The surface the binder covers, on a thioesterase superfamily protein from Pseudomonadota, consists of an exposed β-strand, the helix beside it and a neighboring patch of hydrophobic side chains. The binder is a 71-residue minibinder that lays a four-stranded sheet across this surface. All structures and outcomes here are model predictions, not experimental results.

Target sequence: MNPPPTLPWDVAAPFTQKVVVEPQHLDHFQHTNNVVYLSWLEQVAWGHSQRLGLGFADYERLGTGCVARRHELDYLAATFAGDTLWLATWIAETDAKFTMWRAYQVIRESDRKTVLRGRTQWVCVDMKSGRPRRMPPEFVSAYQPVTASAG

Starting binder: SRRYRRRVRYDPLFFLFMKNGGVYYIVYPLYDTRDGKIYYLIIKFKGNDFETYVTDDEDEVRAFLERLKKR

The predicted pose of the binder on its target:
Amino acid sequence: MNPPPTLPWDVAAPFTQKVVVEPQHLDHFQHTNNVVYLSWLEQVAWGHSQRLGLGFADYERLGTGCVARRHELDYLAATFAGDTLWLATWIAETDAKFTMWRAYQVIRESDRKTVLRGRTQWVCVDMKSGRPRRMPPEFVSAYQPVTASAG
Amino acid sequence: SRRYRRRVRYDPLFFLFMKNGGVYYIVYPLYDTRDGKIYYLIIKFKGNDFETYVTDDEDEVRAFLERLKKR
């Protein structure tokens, strides 16, 4: 497997995944449909959680999961069929109790241009009731904000 | 034009956990605050494998959910 290219991410070494824009992703104007990004961002978010050791099976075992409460996306440039896009995600903020913000950045490989920035607020919930629930230690340990430092 | 330099907020109206055999689904009806439409984000899990997709076709989603309830 080839390493991902070095791209101008807002943070050092985020988790990344690649997609190629295909014709079925396009809207009537031949631009990538804005809502298709939602599915791609969800994909990279779950891929990141799995890399951190928290897949859906772990959510099931713990009886606790994270659900999206709000997505805020800034669409910065159109993309087109044939574009290679790199999607990055990281944890930007957490209260280490109930909520966290996951950040996203999407860069087009060919011109190294950021085409989307976004964030999603995730809320920790009991998977049976859907009610807010305190993060188990496994979530706190895994979902560390990138801007956290020794200072 | 201006549609490509905008902040868009998507508010999940609620979420559904659905199980069919060894496969789980999360379904989010998302309210797009820009155009007032509802989009359906669906995540399918089989073990640690997952797939995501989105549609605004309510009839497709309704048919999909009906198939999951039937055995």

At the start, binder R6, V8 and Y10 form backbone hydrogen bonds with target Y75, L73 and H71, joining the two proteins strand to strand. The binder's third and fourth strands lie over the target helix from V35 to Q50. Mutations are always in the binder, and each step is compared with the current lead, initially the starting design.

The first step is L30->F + R34->I, and computed binding goes down sharply. Binder L30, in the second strand, rests against target H71, while loop residue R34 only grazes target N34. The variant has no reliable placement on the target, so crowding by the larger ring at position 30 is only a possibility.

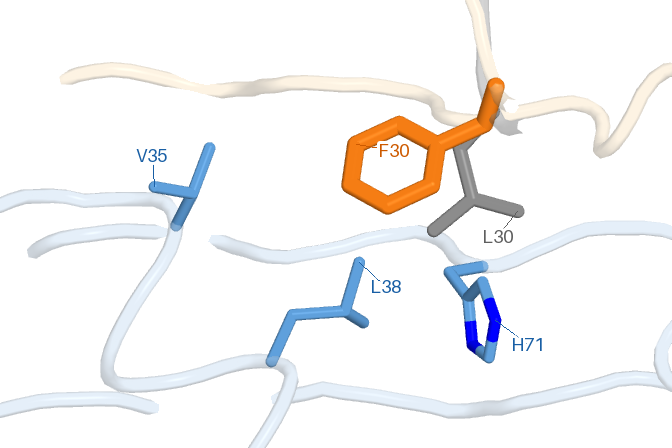
L30->F beside target V35, L38 and H71, with the old side chain in gray, the new one in orange and target residues in blue. Throughout, dashed lines are the polar contacts of just the one model drawn; the text follows the consensus of the predictions, so the two can differ.

R5->N + F17->L + F45->L is predicted to impair binding. In the lead, binder R5 brushes target Y75 and L76, F17 contacts target M127, and F45 sits against target W46 and F56. The model cannot dock the variant with confidence. Leucine may cover this hydrophobic patch less well than the flat aromatic rings do.

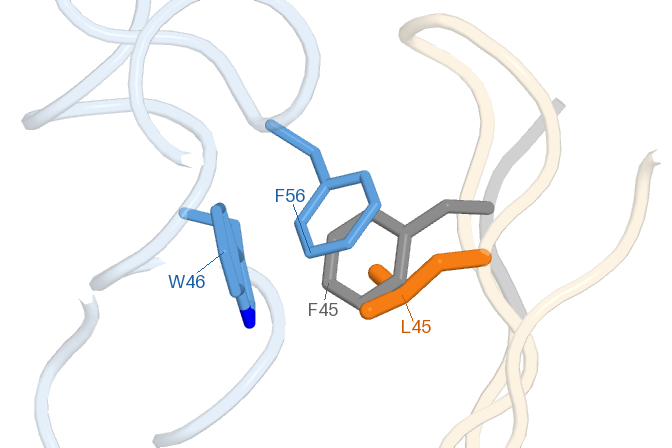
F45->L with target W46 and F56.

With R5->H + Y10->R, the modelled interaction gets much weaker. Binder R5 is peripheral, but Y10 lies in the paired strand, pressing on target L38, H71 and L73 and hydrogen bonding to target Y75. No dependable complex emerges. A charged arginine in this largely nonpolar site is the likelier cause.

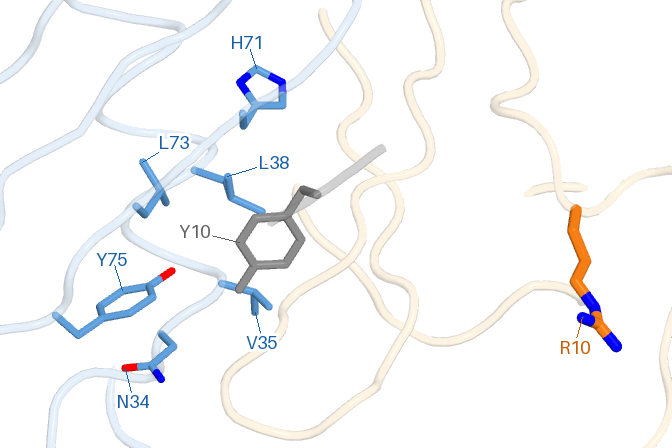
Y10->R, laid onto the earlier design's pose, with target N34, V35, L38, H71, L73 and Y75.

Next comes F50->Y + E51->S, and predicted binding is stronger. Binder F50, in the fourth strand, lies along target Q43, W46, G47 and Q50. Tyrosine keeps that packing and adds hydrogen bonding to the backbone of target Q43 and G47, and binder I26 now reaches target F56. Position 51 has no lasting target contact either way, so the new hydroxyl at 50 is the plausible, though not isolated, source of the gain. Both mutations enter the current lead.

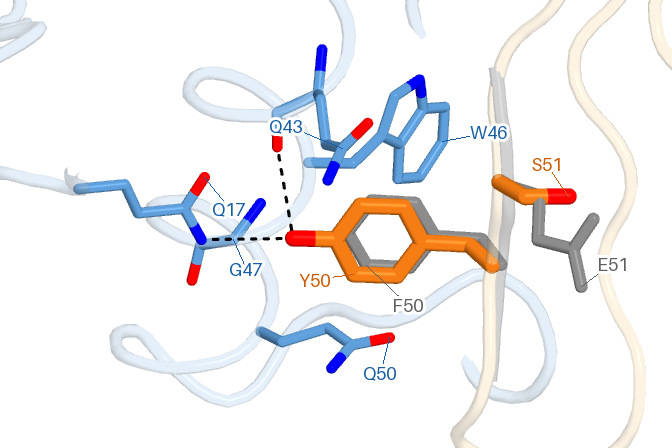
F50->Y + E51->S with target Q17, Q43, W46, G47 and Q50.

R7->K + I43->S + N48->E makes the modelled interaction far weaker. Binder position 7 goes from a salt bridge with target D74 to simple contact. Serine at 43 hydrogen bonds to target E42 where isoleucine packed against it, and position 48 keeps its backbone bond to target Q50. Binder Y50 also slips off target G47 and Q50, and F15 off target V125. Shrinking I43 may loosen the fit over the helix.

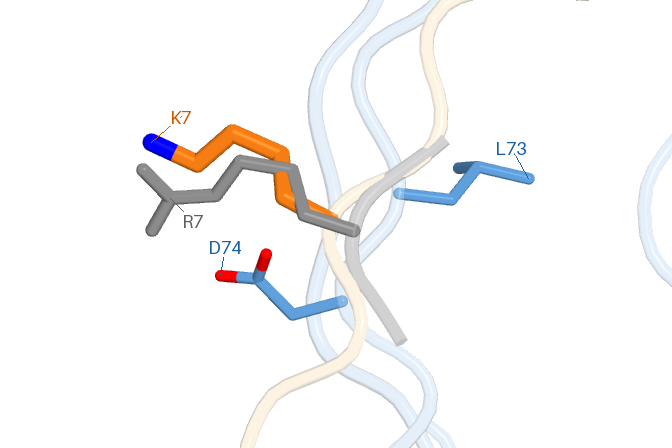
R7->K with target L73 and D74.

Computed binding drops steeply with Y50->E + V54->I, and the variant finds no convincing pose. Glutamate removes the binder ring that lies on target W46 and G47 and brings a charge close to the helix backbone, a likely penalty. The added bulk at binder 54, where valine contacts target V35 and S39, could also contribute.

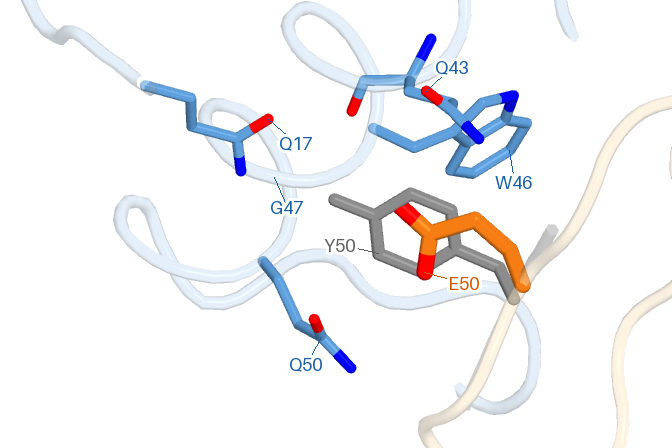
Y50->E with target Q17, Q43, W46, G47 and Q50.

R6->Q + N48->E + T52->V is predicted to impair binding severely. In the lead, binder R6 pairs with and leans on target Y75, N48 bonds through its backbone to target Q50, and T52 hydrogen bonds to target S39 and Q43. Valine cannot make those side-chain bonds, but without a trustworthy pose the cause stays open. N48->E has now appeared in two large predicted losses.

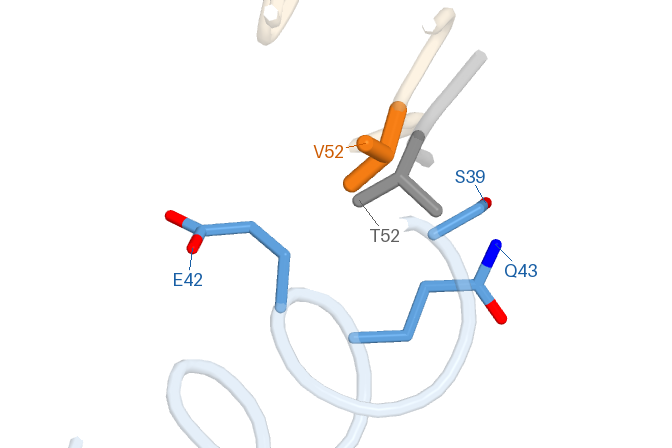
T52->V with target S39, E42 and Q43.

After R9->S + Y10->N + F45->Y, predicted binding is much weaker. Serine removes the binder charge next to target R70, which ought to be favorable. However, asparagine gives up the ring that covers target V35, L38, H71 and L73, and F45->Y adds a hydroxyl near target W46 and F56. The complex is too uncertain to inspect, though loss of the Y10 ring is again a suspect.

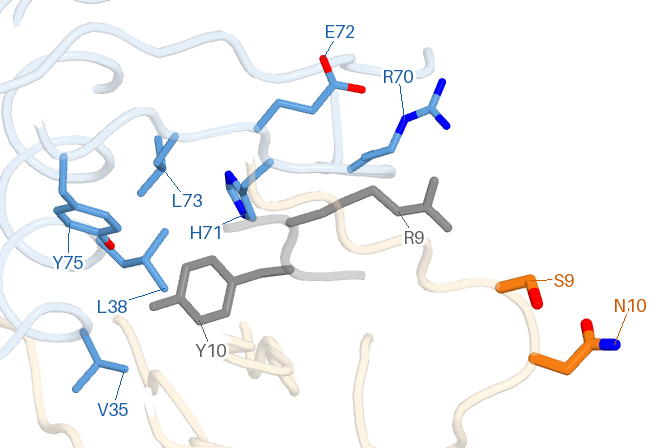
Y10->N + R9->S, laid onto the earlier design's pose, with target V35, L38, R70, H71, E72, L73 and Y75.

The step F17->I + Y24->T + T52->V sends computed binding down. Binder F17 spans target V67, V125 and M127, whereas isoleucine hardly reaches M127. Threonine at 24 stays on target F56 but loses target E60. Valine at 52 keeps the packing on target S39, E42 and Q43 without the hydrogen bonds. Binder Y28 also loses its bond to the target A68 backbone. Thinner coverage of the hydrophobic patch may explain the decline.

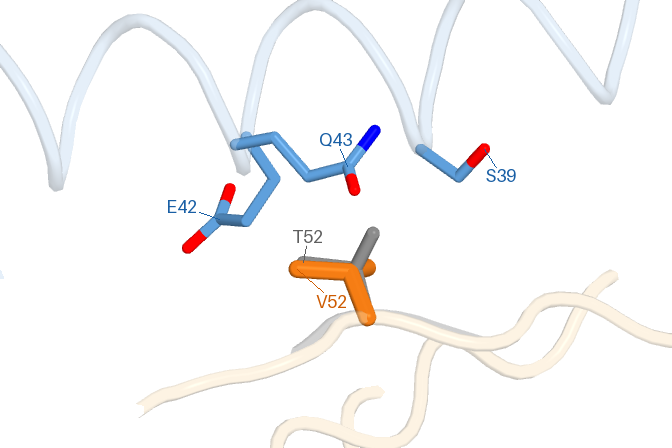
T52->V against target S39, E42 and Q43.

For P12->H + F17->I + Y24->R, the modelled interaction gets weaker. Histidine at binder 12 supplies the backbone NH that proline lacks and pairs with target R69, besides hydrogen bonding to target H71. Arginine at 24 forms a salt bridge with target E60. Isoleucine at 17 touches target F56 and M127 but leaves V67 and V125. The new polar bonds apparently do not make up for the lost packing.

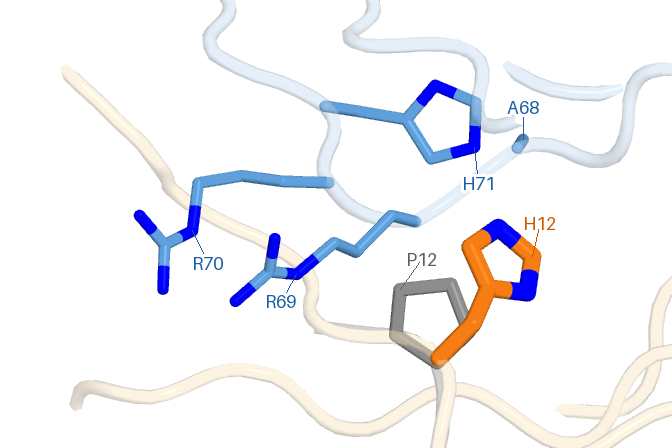
P12->H with target A68, R69, R70 and H71.

R7->K + P29->K + T52->V is predicted to improve binding greatly, and all three mutations join the current lead. The contacts explain little of this. Binder K7 touches target D74 without the former salt bridge, V52 sits on target S39, E42 and Q43 without hydrogen bonds, and binder I26 gains contact with target W46. Position 29 has no persistent target contact, but removing a proline from the second strand may make the sheet more regular. Since R7->K and T52->V also appear in earlier losses, P29->K is an attractive explanation, although it is not tested alone.

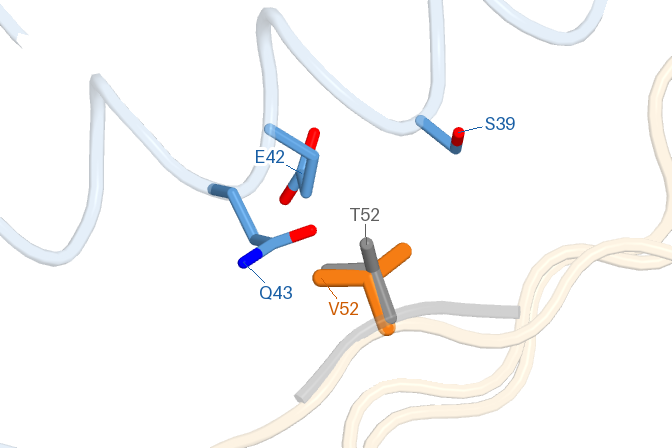
T52->V beside target S39, E42 and Q43.

L41->M + A63->K leaves predicted binding about the same. Methionine at binder 41 keeps target E42 and trades target S39 for L38, while position 63, in the binder's helix, makes no regular target contact. Binder Y50 picks up a hydrogen bond to target Q17. Either flexible hydrophobic side chain seems acceptable at 41, and the lead is unchanged.

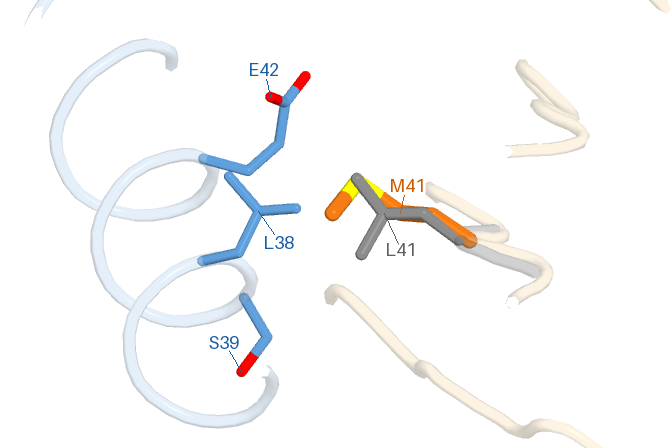
L41->M with target L38, S39 and E42.

Computed binding goes down with F17->I + Y24->T + V52->I. Binder I52 meets the same helix residues as valine, and T24 keeps contact with target F56 and a hydrogen bond to E60. Position 17, however, retreats from target F56, V67 and V125 to M127 alone, and binder I26 loses target W46 and F56. This points once more to the hydrophobic patch.

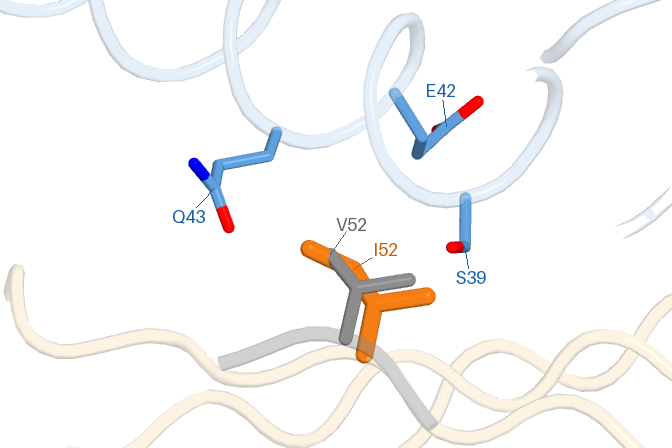
V52->I with target S39, E42 and Q43.

Y4->H + R5->Q + V52->L weakens the modelled interaction dramatically, leaving no well-defined complex. In the lead, binder Y4 lies along target Y75 to A78, and R5 forms a salt bridge with target D74. Disturbing this end of the strand pairing could be costly, as could fitting the longer leucine at 52 against the target helix.

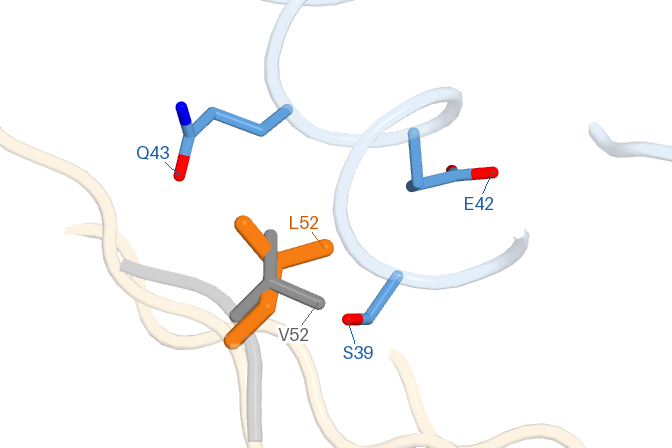
V52->L with target S39, E42 and Q43.

With P12->L + Y24->T, computed binding hardly moves. Leucine at binder 12 gains a backbone bond to target R69 but leaves A68, and binder D11 forms a salt bridge with target R70. T24 retains target F56 and the hydrogen bond to E60. Tolerance of Y24->T here casts more suspicion on F17->I in the earlier steps, unless P12->L is compensating. Neither mutation is kept.

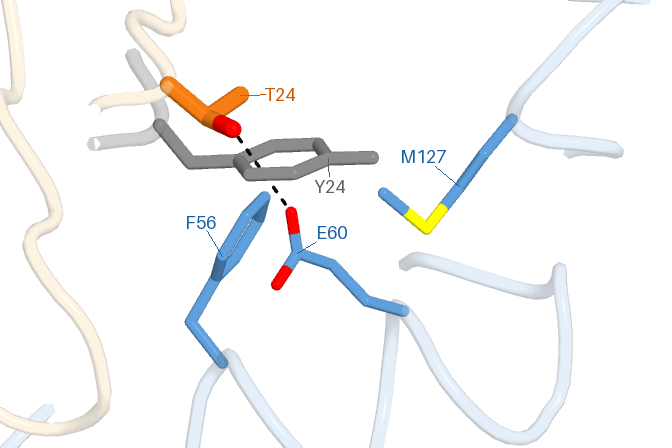
Y24->T with target F56, E60 and M127.

R6->Y + R9->V gives weaker predicted binding. Tyrosine at binder 6 keeps the backbone pairing with target Y75 and adds packing and a hydrogen bond with target N34. Valine at 9 removes the like charge near target R70 but loses contact with E72, and the salt bridge from binder R5 to target D74 disappears. Those losses may outweigh the gains, perhaps because this stretch of the target presents acidic side chains.

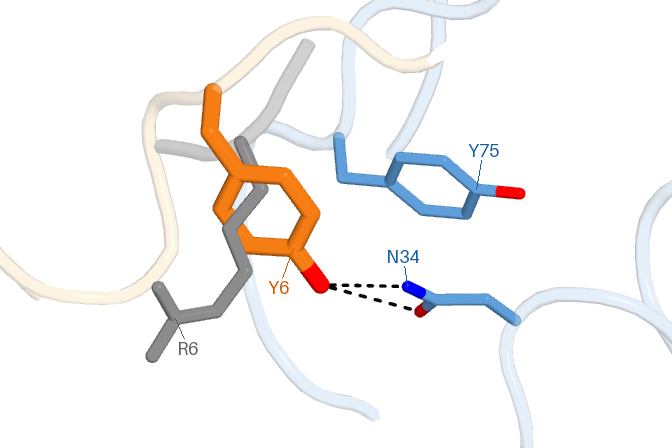
R6->Y with target N34 and Y75.

The best design overall carries R7->K + P29->K + F50->Y + E51->S + T52->V. Its predicted binding is far stronger than that of the start, and its interface is modelled with confidence.

Final binder: SRRYRRKVRYDPLFFLFMKNGGVYYIVYKLYDTRDGKIYYLIIKFKGNDYSVYVTDDEDEVRAFLERLKKR

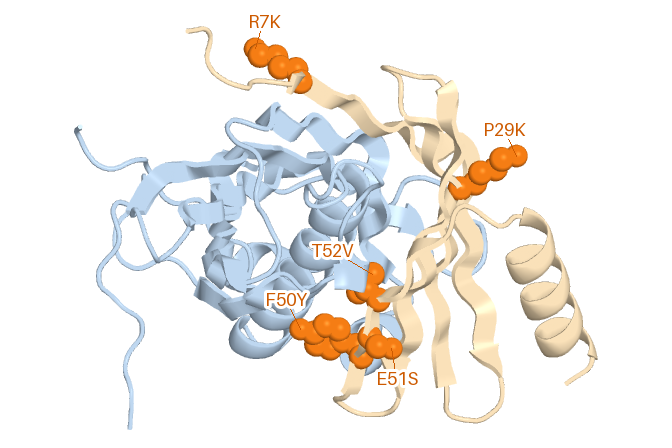
The final complex, with the target in pale blue, the binder in pale orange and side chains that differ from the start as orange spheres.

Because mutations always come in groups, the preferences at single positions are inferences. The predictions favor a binder strand that pairs with target H71 to Y75 through positions 6, 8 and 10, with tyrosine at 10 covering target L38 and L73 and basic residues near target D74. They favor phenylalanines at binder 17 and 45, supported by I26, over the patch of target W46, F56, V67, V125 and M127. Along the target helix they favor tyrosine at binder 50, which both packs and bonds to backbone, valine at 52 and 54, and hydrophobic side chains at 41 and 43. The second strand appears better without proline at 29, while positions 12, 24 and 41 allow some variety.

The predictions argue against replacing the rings at binder 10 and 50 with polar or charged residues, shrinking F17, placing glutamate at 48 or enlarging V52. Extra hydrogen bonds and salt bridges generally do not rescue a design that gives up hydrophobic packing.